Biochemist: A tryptophan in a loop stands out at this site, beside the target's amino-terminal strand. The target is F(420)H(2) dehydrogenase subunit C from Methanomassiliicoccales, or possibly one domain of it.

Its sequence is MKVIIYDKPDRSVEEVAGAIRSKFPNAEIATAPNRMVMKVKREEFLDVCTFMKDEMSFEHNSCVTPVDYMDHFTVVYHISSWANHIWAEVQVDLPRDDPTVDSVTPLWGGANWHEREAFDLMGVVFKGHPDLRRIMLPEEFKFHPLRKDFQVGRRV

The starting minibinder, 89 residues long, is SARERELARVREELRPLLIELRERMAASPDGTSIIAVVNPDPDDDDPDEPGAVIIAKPSGRLRFAGPFTDPEDRREYRAIFEAVLAELQ

Backbone model:
């Protein structure tokens, strides 16, 4: 059994948020104790995530959750820095007619399954994903049943 | 089976880890949580897919918070975690 113990945070949440704001002044960041909520433009998203992993010790992606607001999608990423004791939520708005964002699988291998699930059920396309195919529904199924415009009673 | 031997090994190794986390937390003057990232299979070294994340709260409470992507592992490791906690009562 391999164990890594983090007794104390290496950086405060304010130091981490400050570093991100300095490099990405368009990122919207709200902080709380051990927590950040961020909104990042789609065009900067992969660069922001790369900085967070490579420079700010964000080791893990635990969740990729698409939210359907009818006029757009928001993809919510939960990423963690155990070294800094920070749990971050990163939000990216996608246009409904082009729900595409860069994959974070180059950064966090665990995102592979999260992104496939979001594609299968909601139809968000993760550019650069190594194997973006359906895992919950048959490949022949052309609909995304969690979209709010999906109508019950259509053929499967 | 190999899986049953692995889970038995995880149970035996988890017990001293939970004791250590409680002792470290009791010795901490700052009230800061302690985080243990656990990979129970030494042959599966994917750093992005930990088998368990255990958080020792300032209250002395231990919290299980993983694995995140494999539901079978999550169920099995949570069951072991809860059984070991009950033994340490």
């Amino acid at each position: 059994m391999k164990v890594i113990i983090y007794d104390k945070p290496d950086r405060s949440v304010e130091e981490v948020a400050g570093a991100i704001r300095s490099k990405f002044p368009n990122a919207e960041i709200a902080t709380a104790p051990n927590r950040m909520v961020m909104k990042v433009k789609r065009e900067e998203f992969l660069d922001v995530c790369t900085f967070m992993k490579d420079e700010m010790s964000f080791e893990h992606n635990s969740c990729v959750t698409p939210v359907d607001y009818m006029d757009h999608f928001t993809v919510v990423y939960h990423i963690s820095s155990w070294a800094n004791h920070i749990w971050a939520e990163v939000q990216v708005d996608l246009p409904r007619d082009d729900p595409t964002v860069d994959s974070v699988t180059p950064l966090w291998g665990g995102a592979n399954w999260h992104e496939r699930e979001a594609f299968d059920l909601m139809g968000v396309v993760f550019k650069g994903h190594p194997d973006l195919r359906r895992i919950m529904l048959p490949e022949e199924f052309k609909f995304h049943p969690l979209r709010k415009d999906f109508q019950v009673g259509r053929r499967v | 089976s190999a899986r049953e031997r692995e889970l038995a090994r995880v149970r035996e190794e988890l017990r001293p880890l939970l004791i250590e986390l409680r002792e470290r937390m009791a010795a901490s003057p700052d009230g800061t949580s302690i985080i243990a990232v656990v990979n129970p299979d030494p042959d599966d070294d994917d750093p992005d897919e930990p088998g368990a994340v255990i958080i020792a709260k300032p209250s002395g409470r231990l919290r299980f918070a993983g694995p995140f992507t494999d539901p079978e592992d999550r169920r099995e490791y949570r069951a072991i975690f809860e059984a070991v906690l009950a033994e340490l009562q």

Structural biologist: That tryptophan is the target's Trp82. The structures and binding changes we discuss are all computed, not measured. Initially, the binder's first strand pairs with the target's Lys2, Ile4 and Tyr6, its first helix covers Met1, Val3 and Ile5, and its loops reach the target's His60. Each trial is compared with the best so far, the working design.

Biochemist: Does p.Pro47Thr/p.Thr69Val sacrifice binding strength?

Structural biologist: No, predicted strength improves, and both edits enter the working design. Both lie in binder loops. Position 47 has no stable target contact before or after, and Val69 gives up the packing Thr69 had against target His114. The contacts don't explain the gain, and neither edit can take the credit alone.

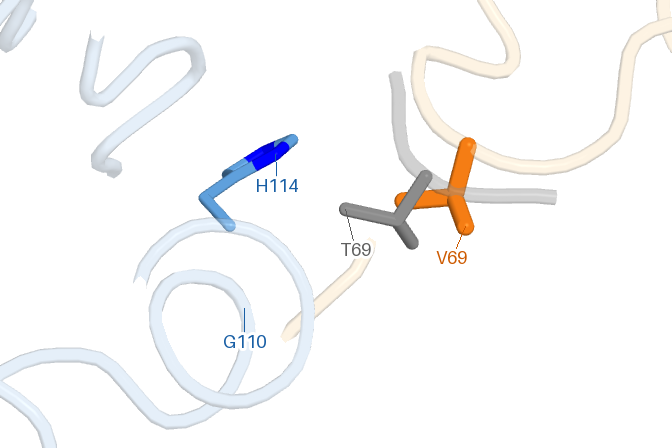
The p.Thr69Val edit near target Gly110 and His114, with the old side chain gray, the new one orange and target residues blue. The close-ups each come from a single predicted structure, whose polar contacts are dashed; the description keeps to bonds found in a majority of the models.

Biochemist: True or false: relative to the working design, p.Ile35Leu would favor binding.

Structural biologist: False; it is predicted to disfavor binding, so Ile35 stays. In the binder's first strand, either residue pairs its backbone with target Tyr6 and packs against Tyr6, Trp82, His85 and Trp87. Nearby contacts rearrange, with gains and losses. Isoleucine's particular shape may fit this aromatic cluster better.

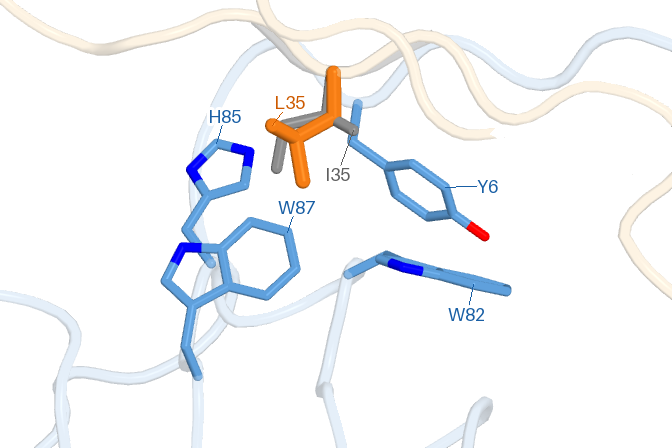
The p.Ile35Leu edit beside target Tyr6, Trp82, His85 and Trp87.

Biochemist: Does p.Pro40Leu make this a better binder?

Structural biologist: Yes, by prediction it does, and it is kept. Pro40, in the loop after the binder's first strand, only grazes target Met1, whereas leucine packs against it. The longer nonpolar side chain plausibly buries more of the methionine.

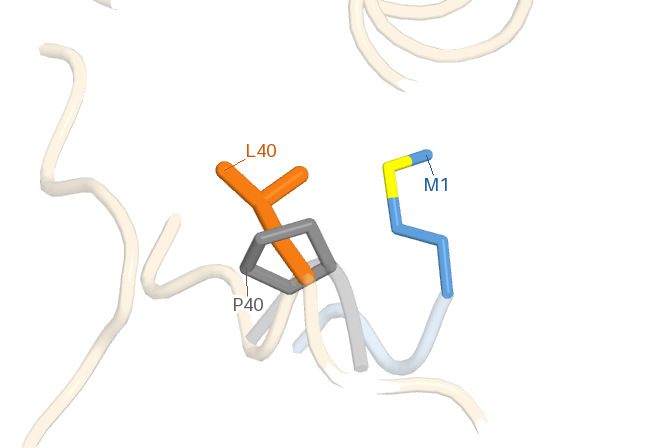
The p.Pro40Leu edit beside target Met1.

Biochemist: Does p.Ser33His/p.Ile35Val cost binding strength?

Structural biologist: Yes, a great deal in the model, so both are dropped. The binder's loop residue 33 goes from brushing target His85 to making a backbone hydrogen bond with it, while the shorter Val35 loses target Trp87. Poorer filling of the aromatic cluster could contribute, but the edits aren't separated.

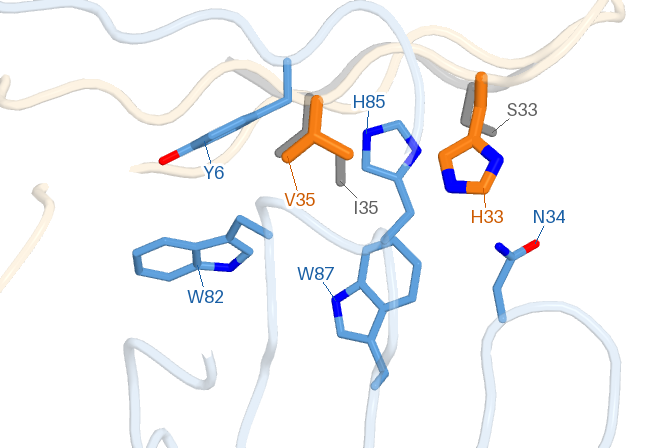
The p.Ser33His/p.Ile35Val edits with target Tyr6, Asn34, Trp82, His85 and Trp87.

Biochemist: True or false: p.Gly51Ala would favor binding.

Structural biologist: True, according to the prediction, and Ala51 joins the working design. Neither residue at this spot in the binder's second strand holds a lasting target contact. Alanine restricts the backbone more than glycine and may steady the strand, though that is an inference.

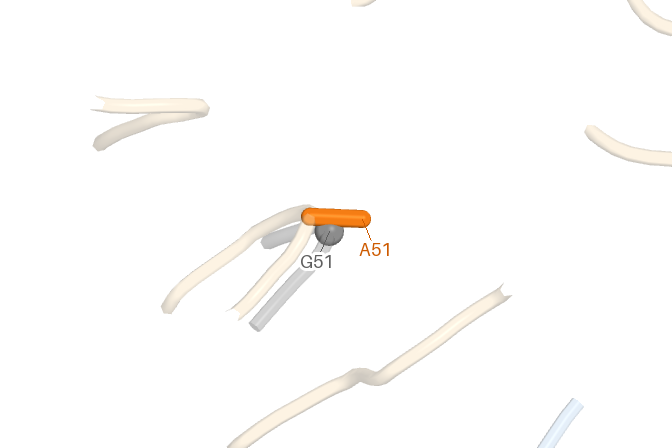
The p.Gly51Ala edit, with no target residue close enough to draw.

Biochemist: Is the binder better with p.Leu40Tyr/p.Val69Glu?

Structural biologist: No, it is predicted to be far worse, and neither is kept. Tyr40 still lies against target Met1. Binder Val69, which by now packs on target Trp113, becomes a glutamate resting on Gly110, and the binder's Glu49, Pro50 and Phe68 all lose target His60. A charge may be unwelcome there, but the tyrosine could share the blame.

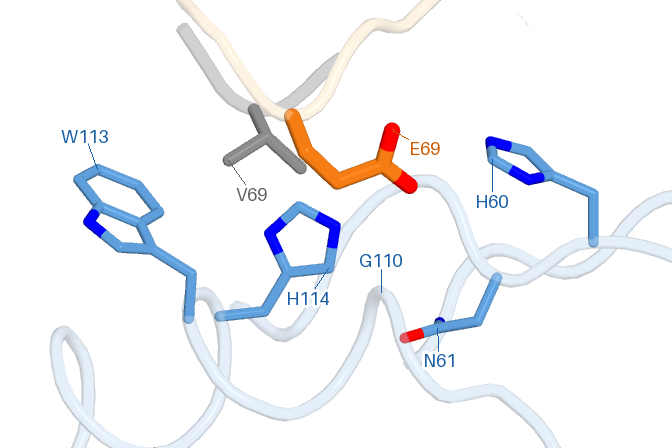
The p.Val69Glu edit near target His60, Asn61, Gly110, Trp113 and His114.

Biochemist: Does p.Phe68Leu sacrifice binding strength?

Structural biologist: Yes, predicted strength falls sharply, so Phe68 stays. Its ring extends from a binder loop onto target His60 and Ser62, while leucine finds no steady partner. His60 also trades the binder's Pro50 for Pro67. A broad, flat ring seems to cover this patch as leucine cannot.

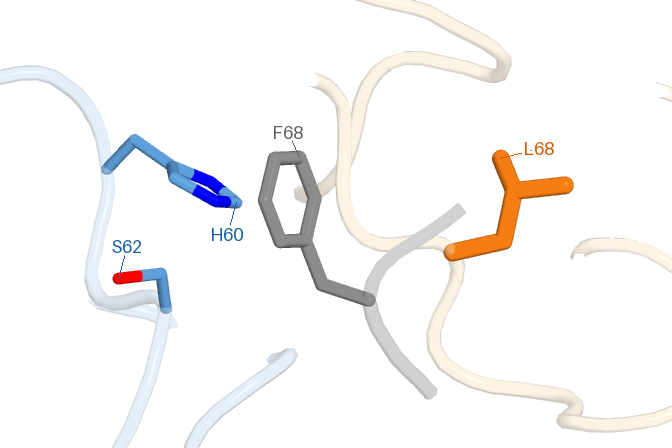
The p.Phe68Leu edit near target His60 and Ser62.

Biochemist: True or false: p.Asn39Gln would favor binding.

Structural biologist: False; the model has it disfavoring binding, and Asn39 remains. The first strand's backbone bond to target Lys2 survives, but binder Leu40 leaves Met1 and Val69 leaves Trp113. The longer amide may unsettle the end of the strand.

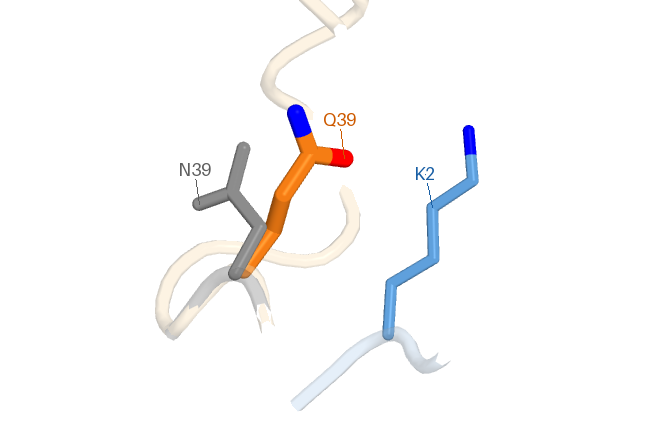
The p.Asn39Gln edit beside target Lys2.

Biochemist: Does p.Glu13Pro/p.Asp30Arg make a better binder?

Structural biologist: No, a much worse one by prediction, and both are discarded. Position 13 still packs on target Met1, loop position 30 still just skims target Lys8, and binder Val69 loses Trp113. Proline could distort the binder's first helix, and arginine could repel the lysine; this trial can't distinguish them.

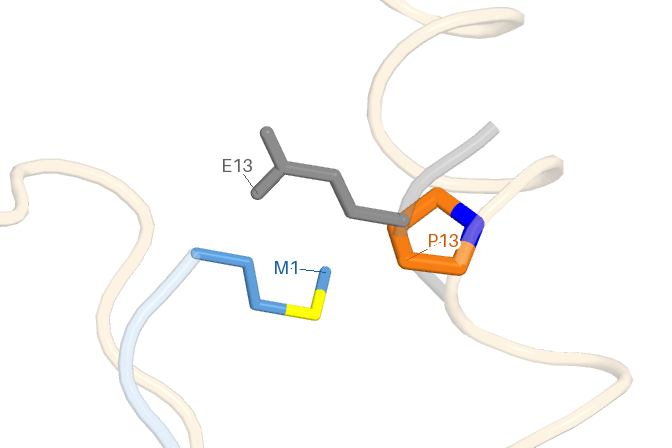
The p.Glu13Pro edit beside target Met1.

Biochemist: Does p.Glu13Trp give up binding strength?

Structural biologist: Yes, the computed loss is large, so Glu13 stays. Tryptophan extends the contact from target Met1 to Lys2 and Val3, while binder Glu49 loses its hydrogen bond to His60. Touching more is no guarantee: this helix position may suit a flexible polar side chain better than a rigid ring.

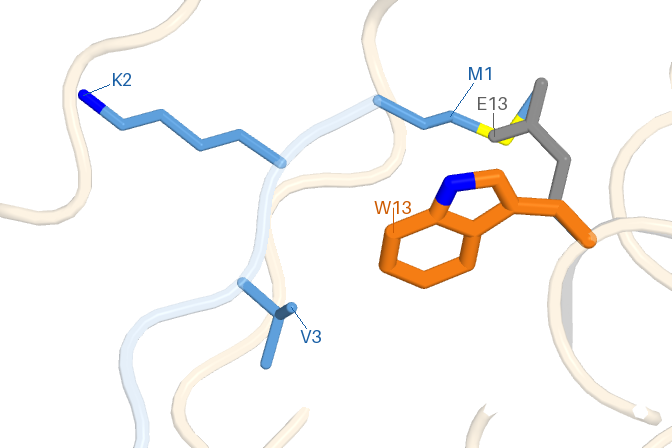
The p.Glu13Trp edit beside target Met1, Lys2 and Val3.

Biochemist: True or false: p.Ile35Val/p.Phe68Met would favor binding.

Structural biologist: False; it is expected to disfavor binding strongly, and neither is adopted. Val35 keeps isoleucine's partners this time, Trp87 included. Met68 fails to hold target His60 and Ser62, and binder Glu49 and Pro50 lose His60, although Asp48 gains a backbone bond to it. That resembles the Leu68 result, but valine may contribute too.

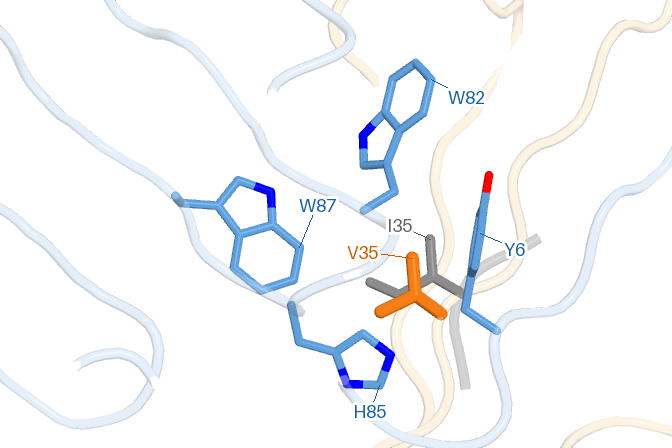
The p.Ile35Val edit beside target Tyr6, Trp82, His85 and Trp87.

Biochemist: Does p.Pro50Ile make this a better binder?

Structural biologist: No, a worse one in the prediction, so Pro50 is retained. It packs against target His60 and Trp82, while isoleucine settles on neither, and the neighboring Glu49 loses its bond to His60. Proline's ring probably both shapes the binder's loop and supplies a compact packing surface.

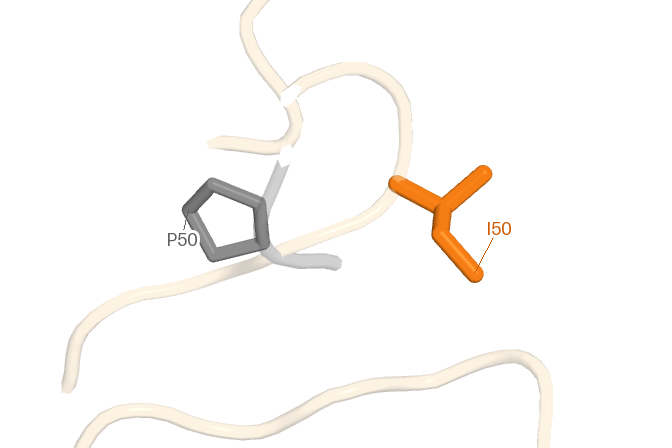
The p.Pro50Ile edit, with the old binder laid onto the new pose and no target residue close enough to draw.

Biochemist: Does p.Ile34Val/p.Asp48Asn sacrifice binding strength?

Structural biologist: Yes, predicted strength drops steeply, and both are set aside. Strand position 34 stays at the fringe of target Ile5, Tyr6 and Asp7. Loop position 48 shifts its glancing contacts from target His60 and Leu107 to Glu59, His60, Gly109 and Gly110. Binder Leu21 gains packing on Ile5, while Ile35 loses its packing on Tyr6. These changes don't readily explain so large a loss.

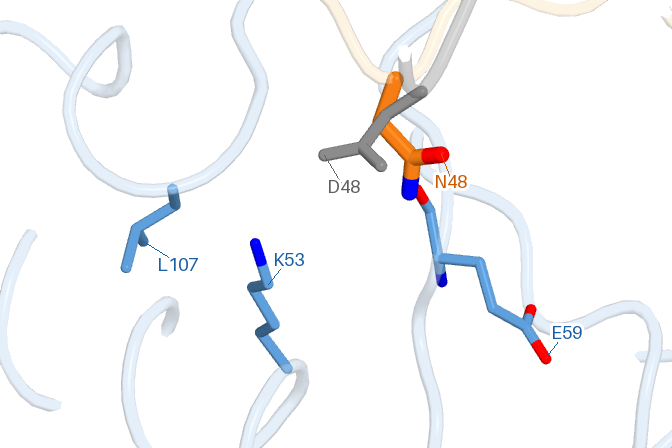
The p.Asp48Asn edit near target Lys53, Glu59 and Leu107.

Biochemist: True or false: p.Phe68Asn would favor binding.

Structural biologist: False; modelled binding is much weaker, and Phe68 again stays. Asparagine merely brushes target Ser62 and His114, and binder Pro50 comes off His60. With leucine and methionine also missing this patch, the aromatic ring appears to matter beyond simple hydrophobicity.

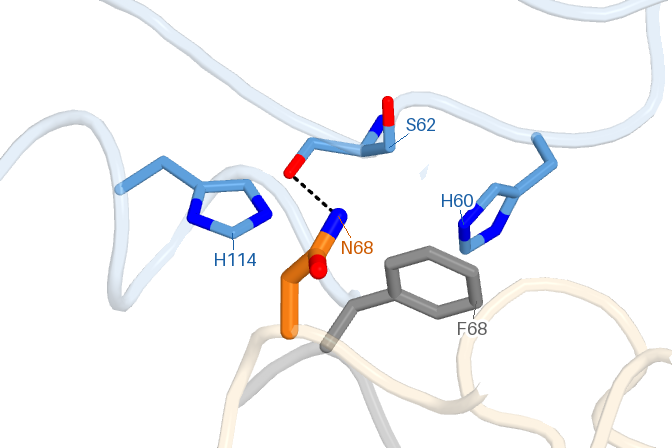
The p.Phe68Asn edit near target His60, Ser62 and His114.

Biochemist: Is p.Leu17Met an improvement to the binder?

Structural biologist: No, it is predicted to be worse, so Leu17 remains. Both residues pack from the first helix onto target Val3. Binder Leu14 gains Met1 and Asp45 forms a salt bridge with Lys2, but Leu40 swaps its packing on Met1 for a backbone bond, and Glu49 loses His60. Branched leucine may hold the arrangement more firmly than flexible methionine.

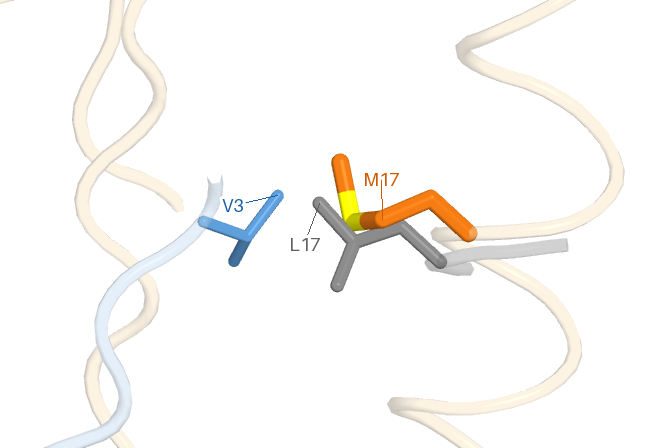
The p.Leu17Met edit beside target Val3.

Biochemist: Does p.Ala36Arg/p.Glu49Asp cost binding strength?

Structural biologist: Yes, heavily in the prediction, and neither is kept. Binder Ala36 sits lightly against target Val3, Ile4 and Ile5, and Glu49 hydrogen-bonds to His60. The variant has no reliable placement on the target, so its contacts can't be read. Arginine might crowd the paired strands, or aspartate might fall short of the histidine.

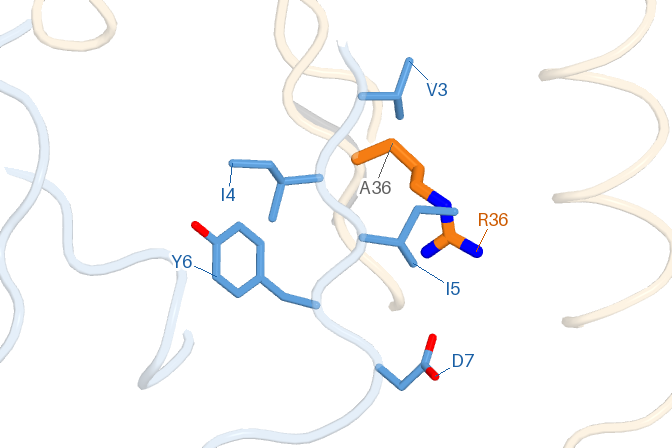
The p.Ala36Arg edit, laid onto the earlier design's pose, beside target Val3, Ile4, Ile5, Tyr6 and Asp7.

Biochemist: True or false: p.Ile35Leu/p.Val38Leu would favor binding.

Structural biologist: False; predicted binding is far poorer, and both are rejected. The binder shifts on the target. Residue 35 abandons the aromatic cluster for Val3 and Ile5, residue 38 moves from Met1 to Lys2 and Ile4, and binder Val37 loses its backbone bond to Ile4 and its packing on Tyr6 and Trp82. Leu35 alone causes no such shift, so adding Leu38 seems to push the strand out of register.

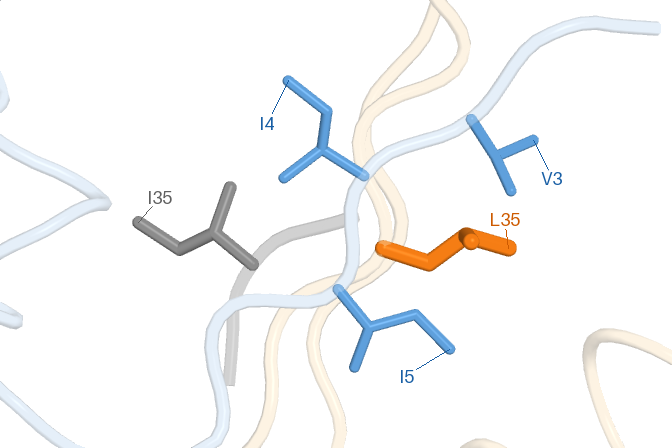
The p.Ile35Leu edit near target Val3, Ile4 and Ile5, with the old binder laid onto the new pose.

Biochemist: Which design is best overall?

Structural biologist: The one carrying p.Pro40Leu/p.Pro47Thr/p.Gly51Ala/p.Thr69Val. It is predicted to bind far better than the start, with a confidently modelled interface.

Its sequence is SARERELARVREELRPLLIELRERMAASPDGTSIIAVVNLDPDDDDTDEPAAVIIAKPSGRLRFAGPFVDPEDRREYRAIFEAVLAELQ

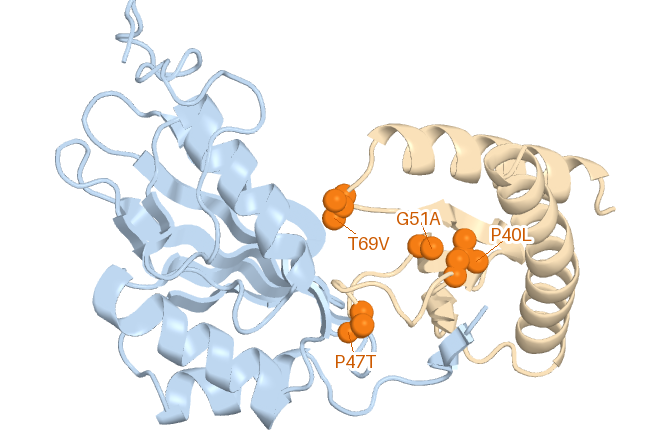
The whole final complex, with the target pale blue, the binder pale orange and side chains that differ from the start as orange spheres.

Biochemist: So what does this target want from a binder?

Structural biologist: The predictions favor a strand whose Ile35, Val37 and Asn39 pair with the target's Tyr6, Ile4 and Lys2. Branched nonpolar side chains, the binder's Ile35, Val37, Val53 and Ile55, cover the aromatic cluster around target Trp82. Binder Glu13, Val38 and Leu40 surround target Met1, Leu17 covers Val3, and Arg24 packs on Ile5 and forms a salt bridge with Asp7. Of those, positions 24, 37, 53 and 55 go untested.

Around target His60, they favor the binder's aromatic Phe68, rigid Pro50 and hydrogen-bonding Glu49, with Val69 against target Trp113 and alanine over glycine just behind the interface at 51. They argue against removing the ring at 68 or 50, putting tryptophan at 13, or making even conservative swaps at 17, 35 and 39. Proline at 13, arginine at 36, leucine at 38 and glutamate at 69 also look risky, though each appears only alongside another edit.